Biochemist: The target is a surface-adhesin E family protein from Kingella, possibly just one domain of it.

Target sequence: MKKLSVLLCLLGLSGTGWAESLIIIGITNDGVLYGDLSSRTPNRAWFVYNYTKPQKLPFNPRKFYTQVKFYVEINCSTRQLAILTSISYSRSGRVIDNQTPQYPQLSYVTPGTWGEDMYQFVCHSYPQ

Starting minibinder sequence: NEEELEKEKDALMSEIINLIQILPVNGREDTPMAKRLYRIYYKVASATPEELKKLRKEFEKIREEFQRQ

The predicted pose of the binder on its target:
């Protein structure tokens, strides 16, 4: 009983940790893209993008974010991806926007974009 | 009828948000397409039923254009 109670508390604390093993997968003029190894599955992973400058929130231009976390699903066979969840954070680390669409938009992976880096991160793990 | 209108407004706004949030992933965040999406988004809440149908059609054209890349 006591060991189960401690385990439940630890599971609750673990549920607050989104990305535990971030590696750089892309660098651009305005920021750095990371992939989270600990969340990577055959077709999904968490990603983090850190902007060097604050960005205006498109749906509320009075709010600014410096970091976005994406939960992305990738079809390695078709080179398509969809954002399942997007979370935007202020410079102080507060959540200022959180989107989990009911019907995620599919997008083909475009060479030379974040999407290509995400695709390689998830799909490079599988032998051809 | 008014419930159906509000549900369509919510659905369209959600679909626009979903497309907008993928634009940075494709390097399309600073494009004429992005500006068109923002303009549609800000018009949805106050749209009449007739205006909403036009906004839906415009959005579907943008989504088709997006999917062709």
């Amino acid at each position: 009983m006591k060991k189960l109670s401690v385990l439940l508390c630890l599971l609750g604390l673990s549920g607050t940790g989104w990305a535990e093993s971030l590696i750089i997968i892309g660098i651009t003029n305005d920021g750095v893209l990371y992939g989270d190894l600990s969340s990577r599955t055959p077709n999904r992973a968490w990603f983090v993008y850190n902007y060097t400058k604050p960005q205006k929130l498109p749906f509320n231009p009075r709010k600014f974010y410096t970091q976005v976390k994406f939960y992305v699903e990738i079809n390695c066979s078709t080179r398509q991806l969809a954002i399942l969840t997007s979370i935007s954070y202020s410079r102080s680390g507060r959540v200022i926007d959180n989107q989990t669409p009911q019907y995620p938009q599919l997008s083909y992976v475009t060479p030379g974009t974040w999407g290509e880096d995400m695709y390689q991160f998830v799909c490079h793990s599988y032998p051809q | 009828n008014e419930e159906e209108l509000e549900k369509e407004k919510d659905a369209l706004m959600s679909e626009i948000i979903n497309l907008i949030q993928i634009l940075p992933v494709n390097g399309r965040e600073d494009t004429p397409m992005a500006k068109r999406l923002y303009r549609i988004y800000y018009k949805v809440a106050s749209a009449t039923p007739e205006e909403l149908k036009k906004l839906r059609k415009e959005f579907e054209k943008i989504r088709e254009e997006f999917q062709r890349q």

Structural biologist: All the structures and binding effects here come from computation rather than measurement.

Biochemist: What does Q21A do in the binder's first helix?

Structural biologist: It is predicted to be harmful. Glutamine lies against target Q99, whereas alanine only grazes target I83, probably too short to fill the space. Binder N26 also loses hydrogen bonds to target T110 and the Y108 backbone.

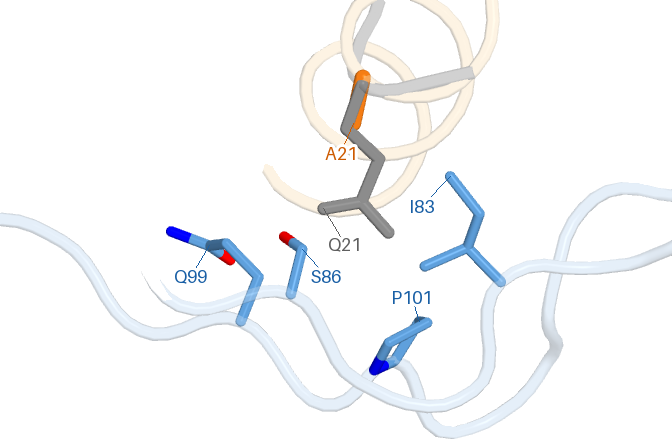
Q21A near target I83, S86, Q99 and P101, with the old side chain gray, the new one orange and target residues blue. Dashes in these pictures mark polar contacts in a single prediction; some don't hold up in repeat predictions, and the text doesn't count them.

Biochemist: And Y41W, in the binder's second helix?

Structural biologist: That is predicted to be very harmful. Tyrosine rests on target F59, and with tryptophan no reliable binding pose emerges. The larger double ring may not fit there.

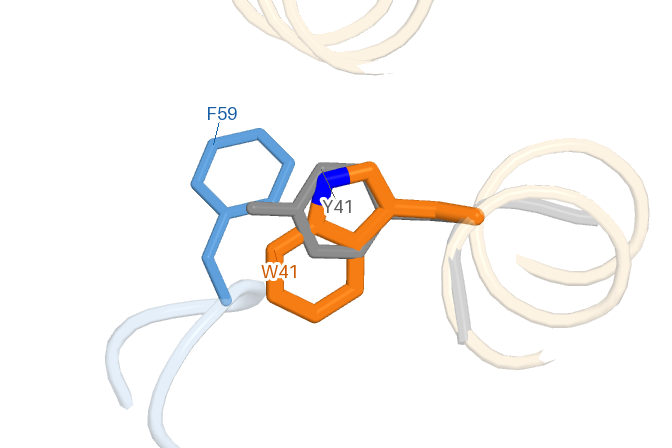
Y41W overlaid on the earlier design's pose, beside target F59.

Biochemist: What about N26R in the first helix?

Structural biologist: The prediction is that it does great harm. Asparagine hydrogen-bonds to target S107, T110 and the Y108 backbone, while the arginine variant cannot be placed with confidence. A long, charged chain presumably cannot reproduce a compact amide's geometry.

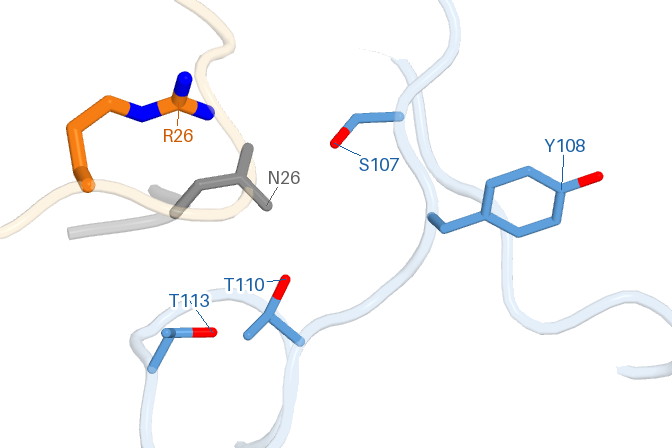
N26R overlaid on the earlier pose, with target S107, Y108, T110 and T113.

Biochemist: How does Q21N fare?

Structural biologist: It is predicted to be harmful. The shorter amide trades packing against target Q99 for a hydrogen bond to target S86, and binder N26 loses its bond to target T110. Alongside alanine, this suggests glutamine's length matters.

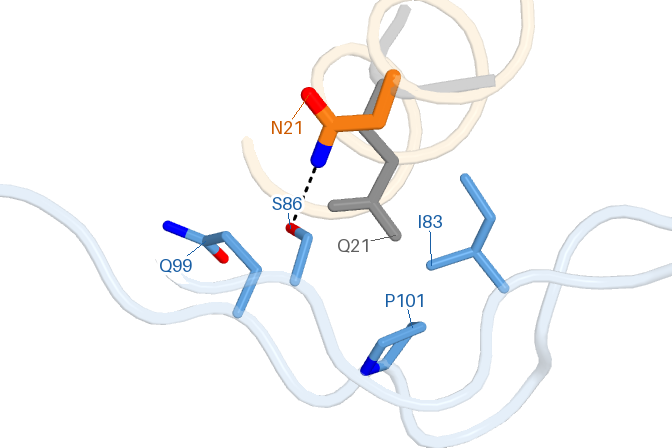
Q21N among target I83, S86, Q99 and P101.

Biochemist: What happens with I22V, next door?

Structural biologist: This substitution is predicted to be very harmful. Isoleucine nestles against target L81, I83 and S107; with valine, the pose becomes uncertain. This design may depend on the extra carbon to fill that largely hydrophobic patch.

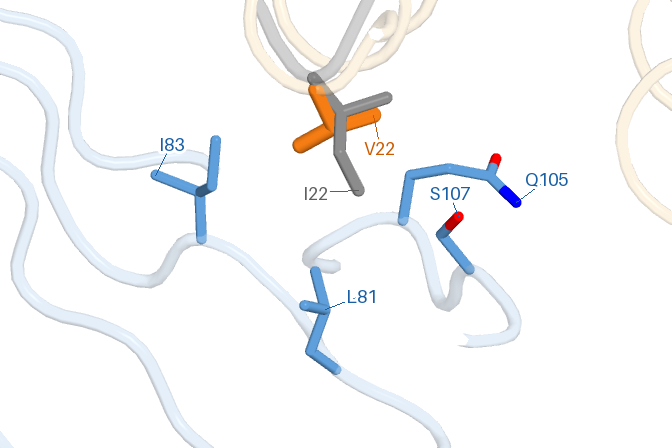
I22V overlaid on the earlier pose, with target L81, I83, Q105 and S107.

Biochemist: And K57E, in the binder's third helix?

Structural biologist: It is predicted to be harmless, with no real gain. Neither residue keeps contact with the target, which likely explains why reversing the charge matters so little.

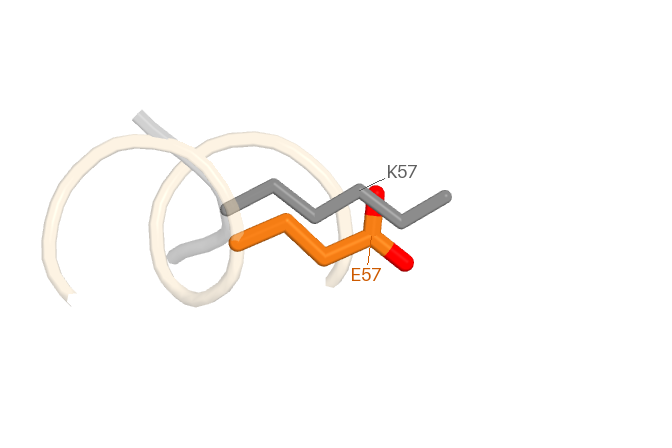
K57E, with no target residue close enough to draw.

Biochemist: What does V25T do in the first helix?

Structural biologist: A very harmful effect is predicted. Valine sits against target L81, W114 and M118, while its backbone hydrogen-bonds to target T113, W114 and G115. Threonine yields no dependable pose. The two have similar shapes, so the likely cost is burying a hydroxyl among hydrophobic groups.

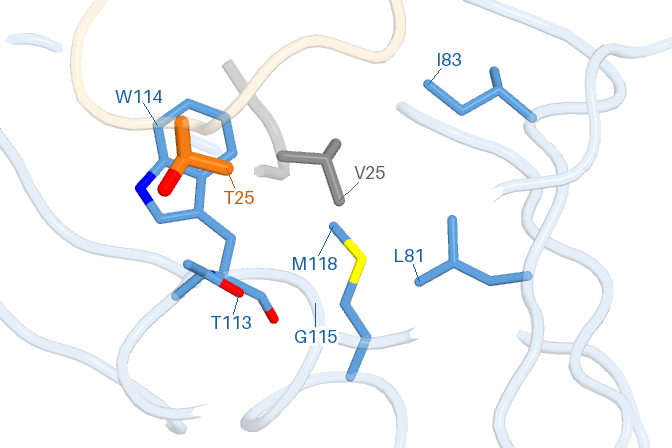
V25T overlaid on the earlier pose, with target L81, I83, T113, W114, G115 and M118.

Biochemist: How about I17F, in the same helix?

Structural biologist: It is predicted to be harmful. Isoleucine touches target F59 and Q99; phenylalanine keeps Q99 but exchanges F59 for P58. Binder Q21 gains a hydrogen bond to target S86, but binder I20, I22 and N26 lose contact with target F59, L81 and the Y108 backbone, respectively. The ring may nudge the helix out of place.

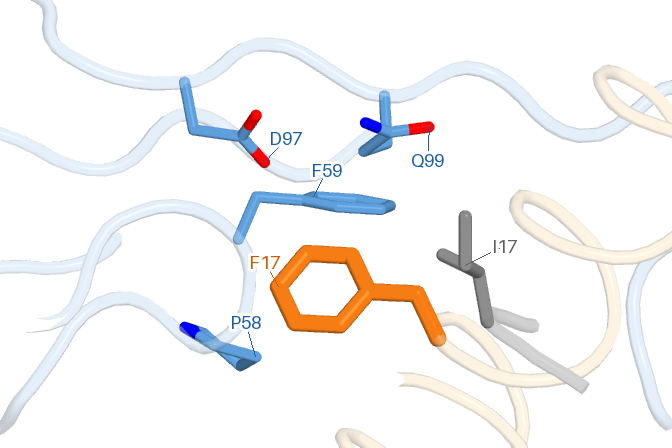
I17F near target P58, F59, D97 and Q99.

Biochemist: And I20A, a turn along?

Structural biologist: That one is predicted to be very harmful. Isoleucine leans on target F59, and the alanine variant has no trustworthy pose. A lone methyl probably covers too little of the aromatic ring.

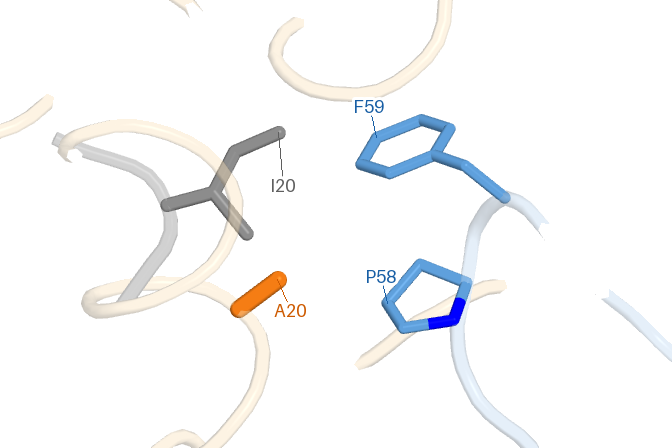
I20A beside target P58 and F59.

Biochemist: What about R63G in the third helix?

Structural biologist: It too is predicted to be very harmful. Arginine only brushes target Q105, so contacts hardly explain why the pose becomes unreliable with glycine. Glycine's flexibility may destabilize the helix.

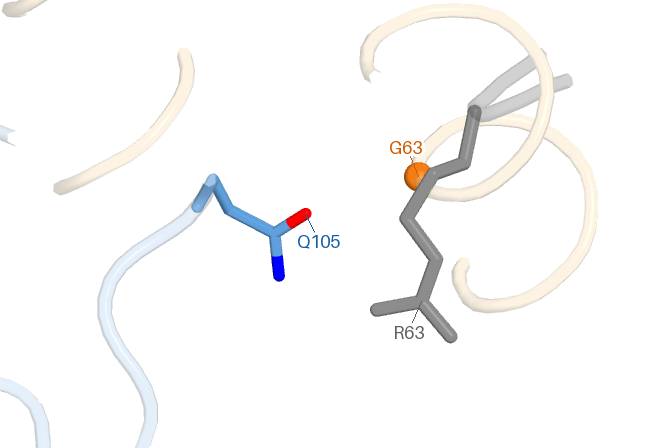
R63G beside target Q105.

Biochemist: How does N18L do in the first helix?

Structural biologist: Great harm is predicted. Asparagine rests against target P101 and hydrogen-bonds to the target's Y103 backbone; leucine leaves the binding pose in doubt. Though similar in size, its side chain cannot hydrogen-bond, which may leave target backbone groups without a partner.

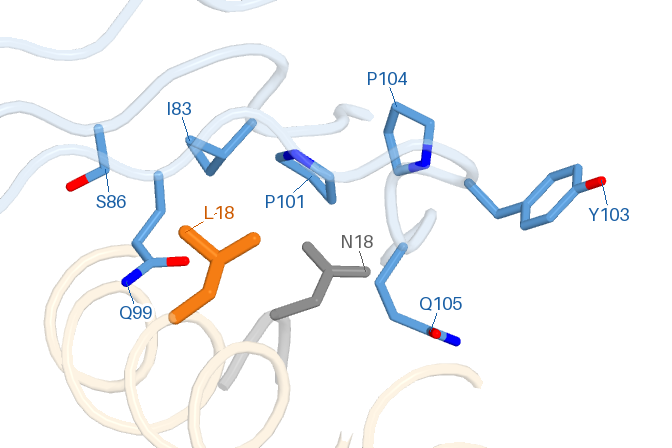
N18L with target I83, Q99, P101, Y103 and Q105.

Biochemist: And I22F?

Structural biologist: It is predicted to be harmful, though less so than valine. Isoleucine's fit against target L81, I83 and S107 again gives way to an uncertain pose. In this design, the spot seems to prefer isoleucine's shape to a smaller or larger one.

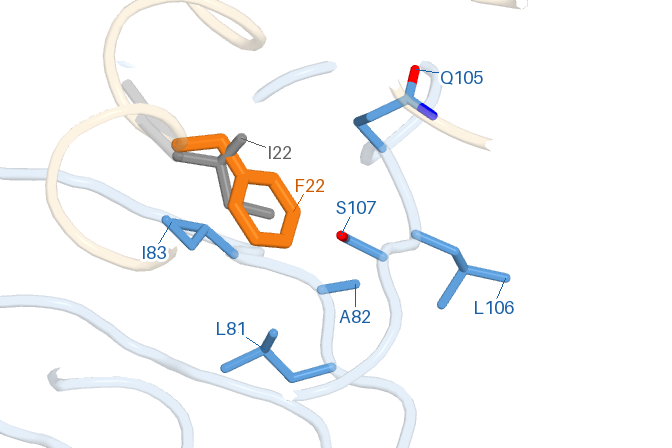
I22F with target L81, I83, Q105 and S107.

Biochemist: What does Y38M do in the second helix?

Structural biologist: It is predicted to be very harmful. Tyrosine lies against target P58, and methionine gives no convincing pose. Aromatic rings stack well on proline, which a flexible chain may imitate poorly.

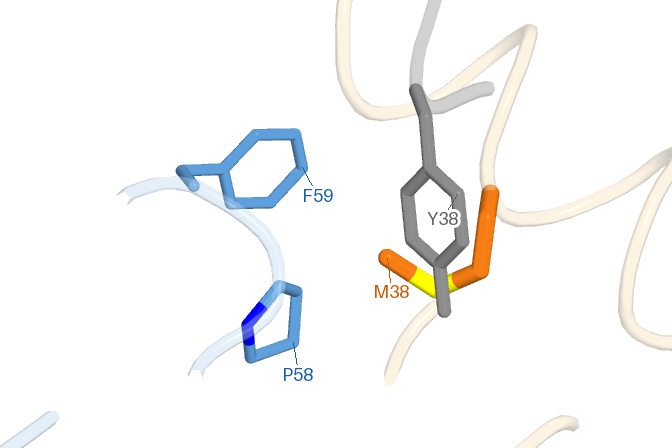
Y38M beside target P58 and F59.

Biochemist: And Y42A, a turn along?

Structural biologist: This is predicted to be helpful, and becomes the running best. Tyrosine hydrogen-bonds to the target's P58 backbone, whereas alanine makes no lasting contact. Binder N26 also loses its bond to target T110, so that bond appears dispensable. These losses don't explain the gain; perhaps less bulk lets the neighbors settle better.

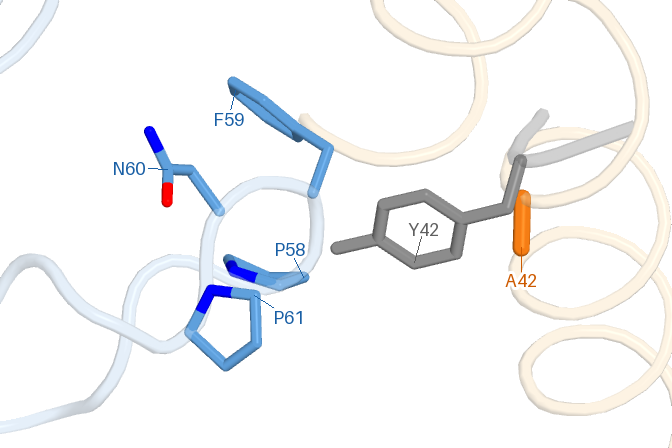
Y42A near target P58, F59, N60 and P61.

Biochemist: With A42 in place, what about K53E in the third helix?

Structural biologist: It is predicted to be harmless, and the running best stands. Neither lysine nor glutamate engages the target steadily, so charge here seems unimportant.

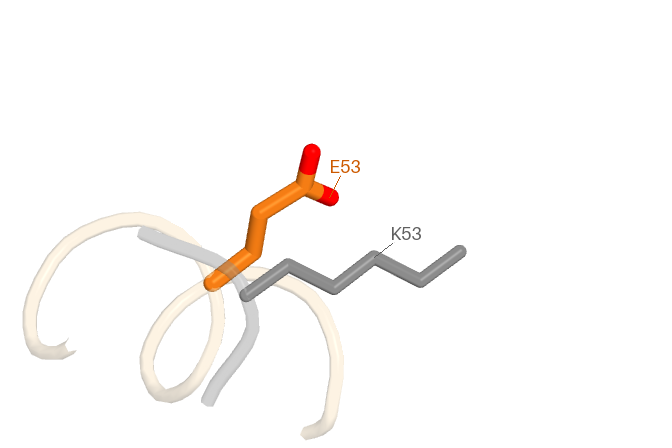
K53E, with no target residue within drawing range.

Biochemist: How does P24L fare in the first helix?

Structural biologist: It is predicted to be very helpful, and joins Y42A in the running best. Both residues lie against target W114. Binder S14 gains a hydrogen bond to target Q99, and binder N18 gains bonds to the target's I83 and Q105 backbones. Meanwhile binder L19, I20 and I22 lose contact with target Q105, P58 and L81, respectively. Replacing proline restores a backbone NH and relaxes a constraint, which may let the helix reseat.

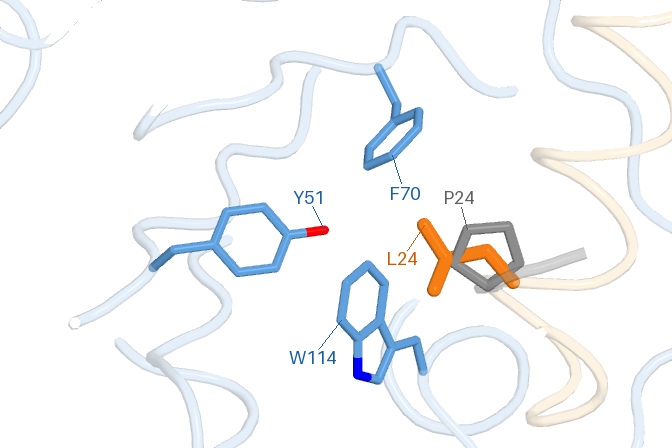
P24L near target Y51, F70 and W114.

Biochemist: What does I22V do on this background?

Structural biologist: Here it is predicted to be harmless, though not carried forward. Isoleucine touches target I83, Q105 and S107, and valine only I83. Binder S14 picks up target P101, while binder Q21 loses its hydrogen bond to target S86. With A42 and L24 present, the interface apparently relies less on the extra carbon.

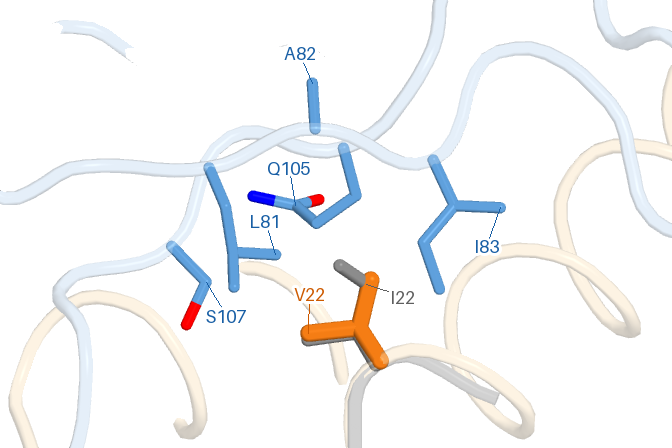
I22V with target L81, I83, Q105 and S107.

Biochemist: And L24R?

Structural biologist: It is predicted to be harmless, with no advantage, so leucine stays. Arginine keeps the contact with target W114, and also touches and hydrogen-bonds to target Y65. Binder S14 and V25 gain contact with target P101 and F70, respectively, while binder Q21 now rests against target S86 without its hydrogen bond. Since such different residues do equally well, the earlier gain may come mainly from removing proline.

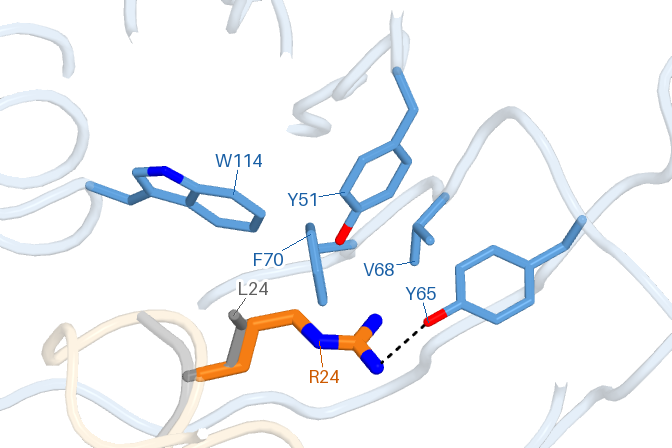
L24R with target Y51, Y65, F70 and W114.

Biochemist: Which design comes out best overall?

Structural biologist: The one carrying Y42A and P24L, which is predicted to be far better than the start and has a confidently modelled interface.

Final sequence: NEEELEKEKDALMSEIINLIQILLVNGREDTPMAKRLYRIYAKVASATPEELKKLRKEFEKIREEFQRQ

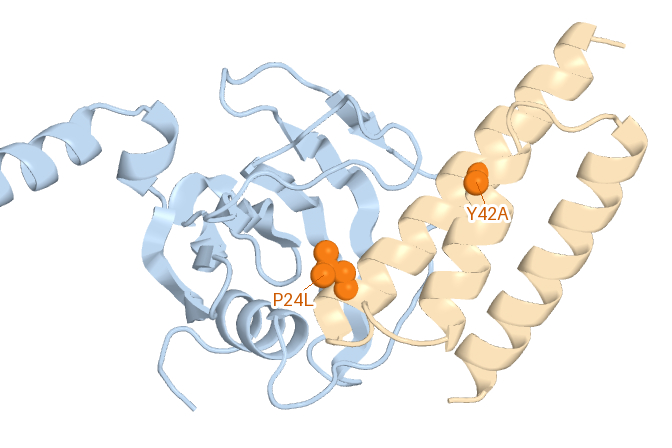
The final complex, with the target pale blue, the binder pale orange and the substituted side chains as orange spheres.

Biochemist: So what does this target want from a binder?

Structural biologist: The predictions favor a first helix that mixes hydrophobic and amide side chains. Binder V25 suits the hydrophobic patch of target I83, W114 and M118, with I22 beside it, although valine serves at 22 in the improved design. Binder position 24 favors leucine or arginine over proline against target W114. Short amides at binder N18 and N26 supply hydrogen bonds to the target's backbone and hydroxyls, and glutamine's reach is preferred at 21.

The predictions also favor keeping binder I17 and I20, with tyrosines at 38 and 41 against target P58 and F59, and alanine over tyrosine at 42. They disfavor larger rings at binder positions 17, 22 and 41, shortening 20 or 21, a hydroxyl at 25, losing the amides at 18 or 26, and glycine at 63. Reversing the charge at 53 or 57, away from the target, makes little predicted difference.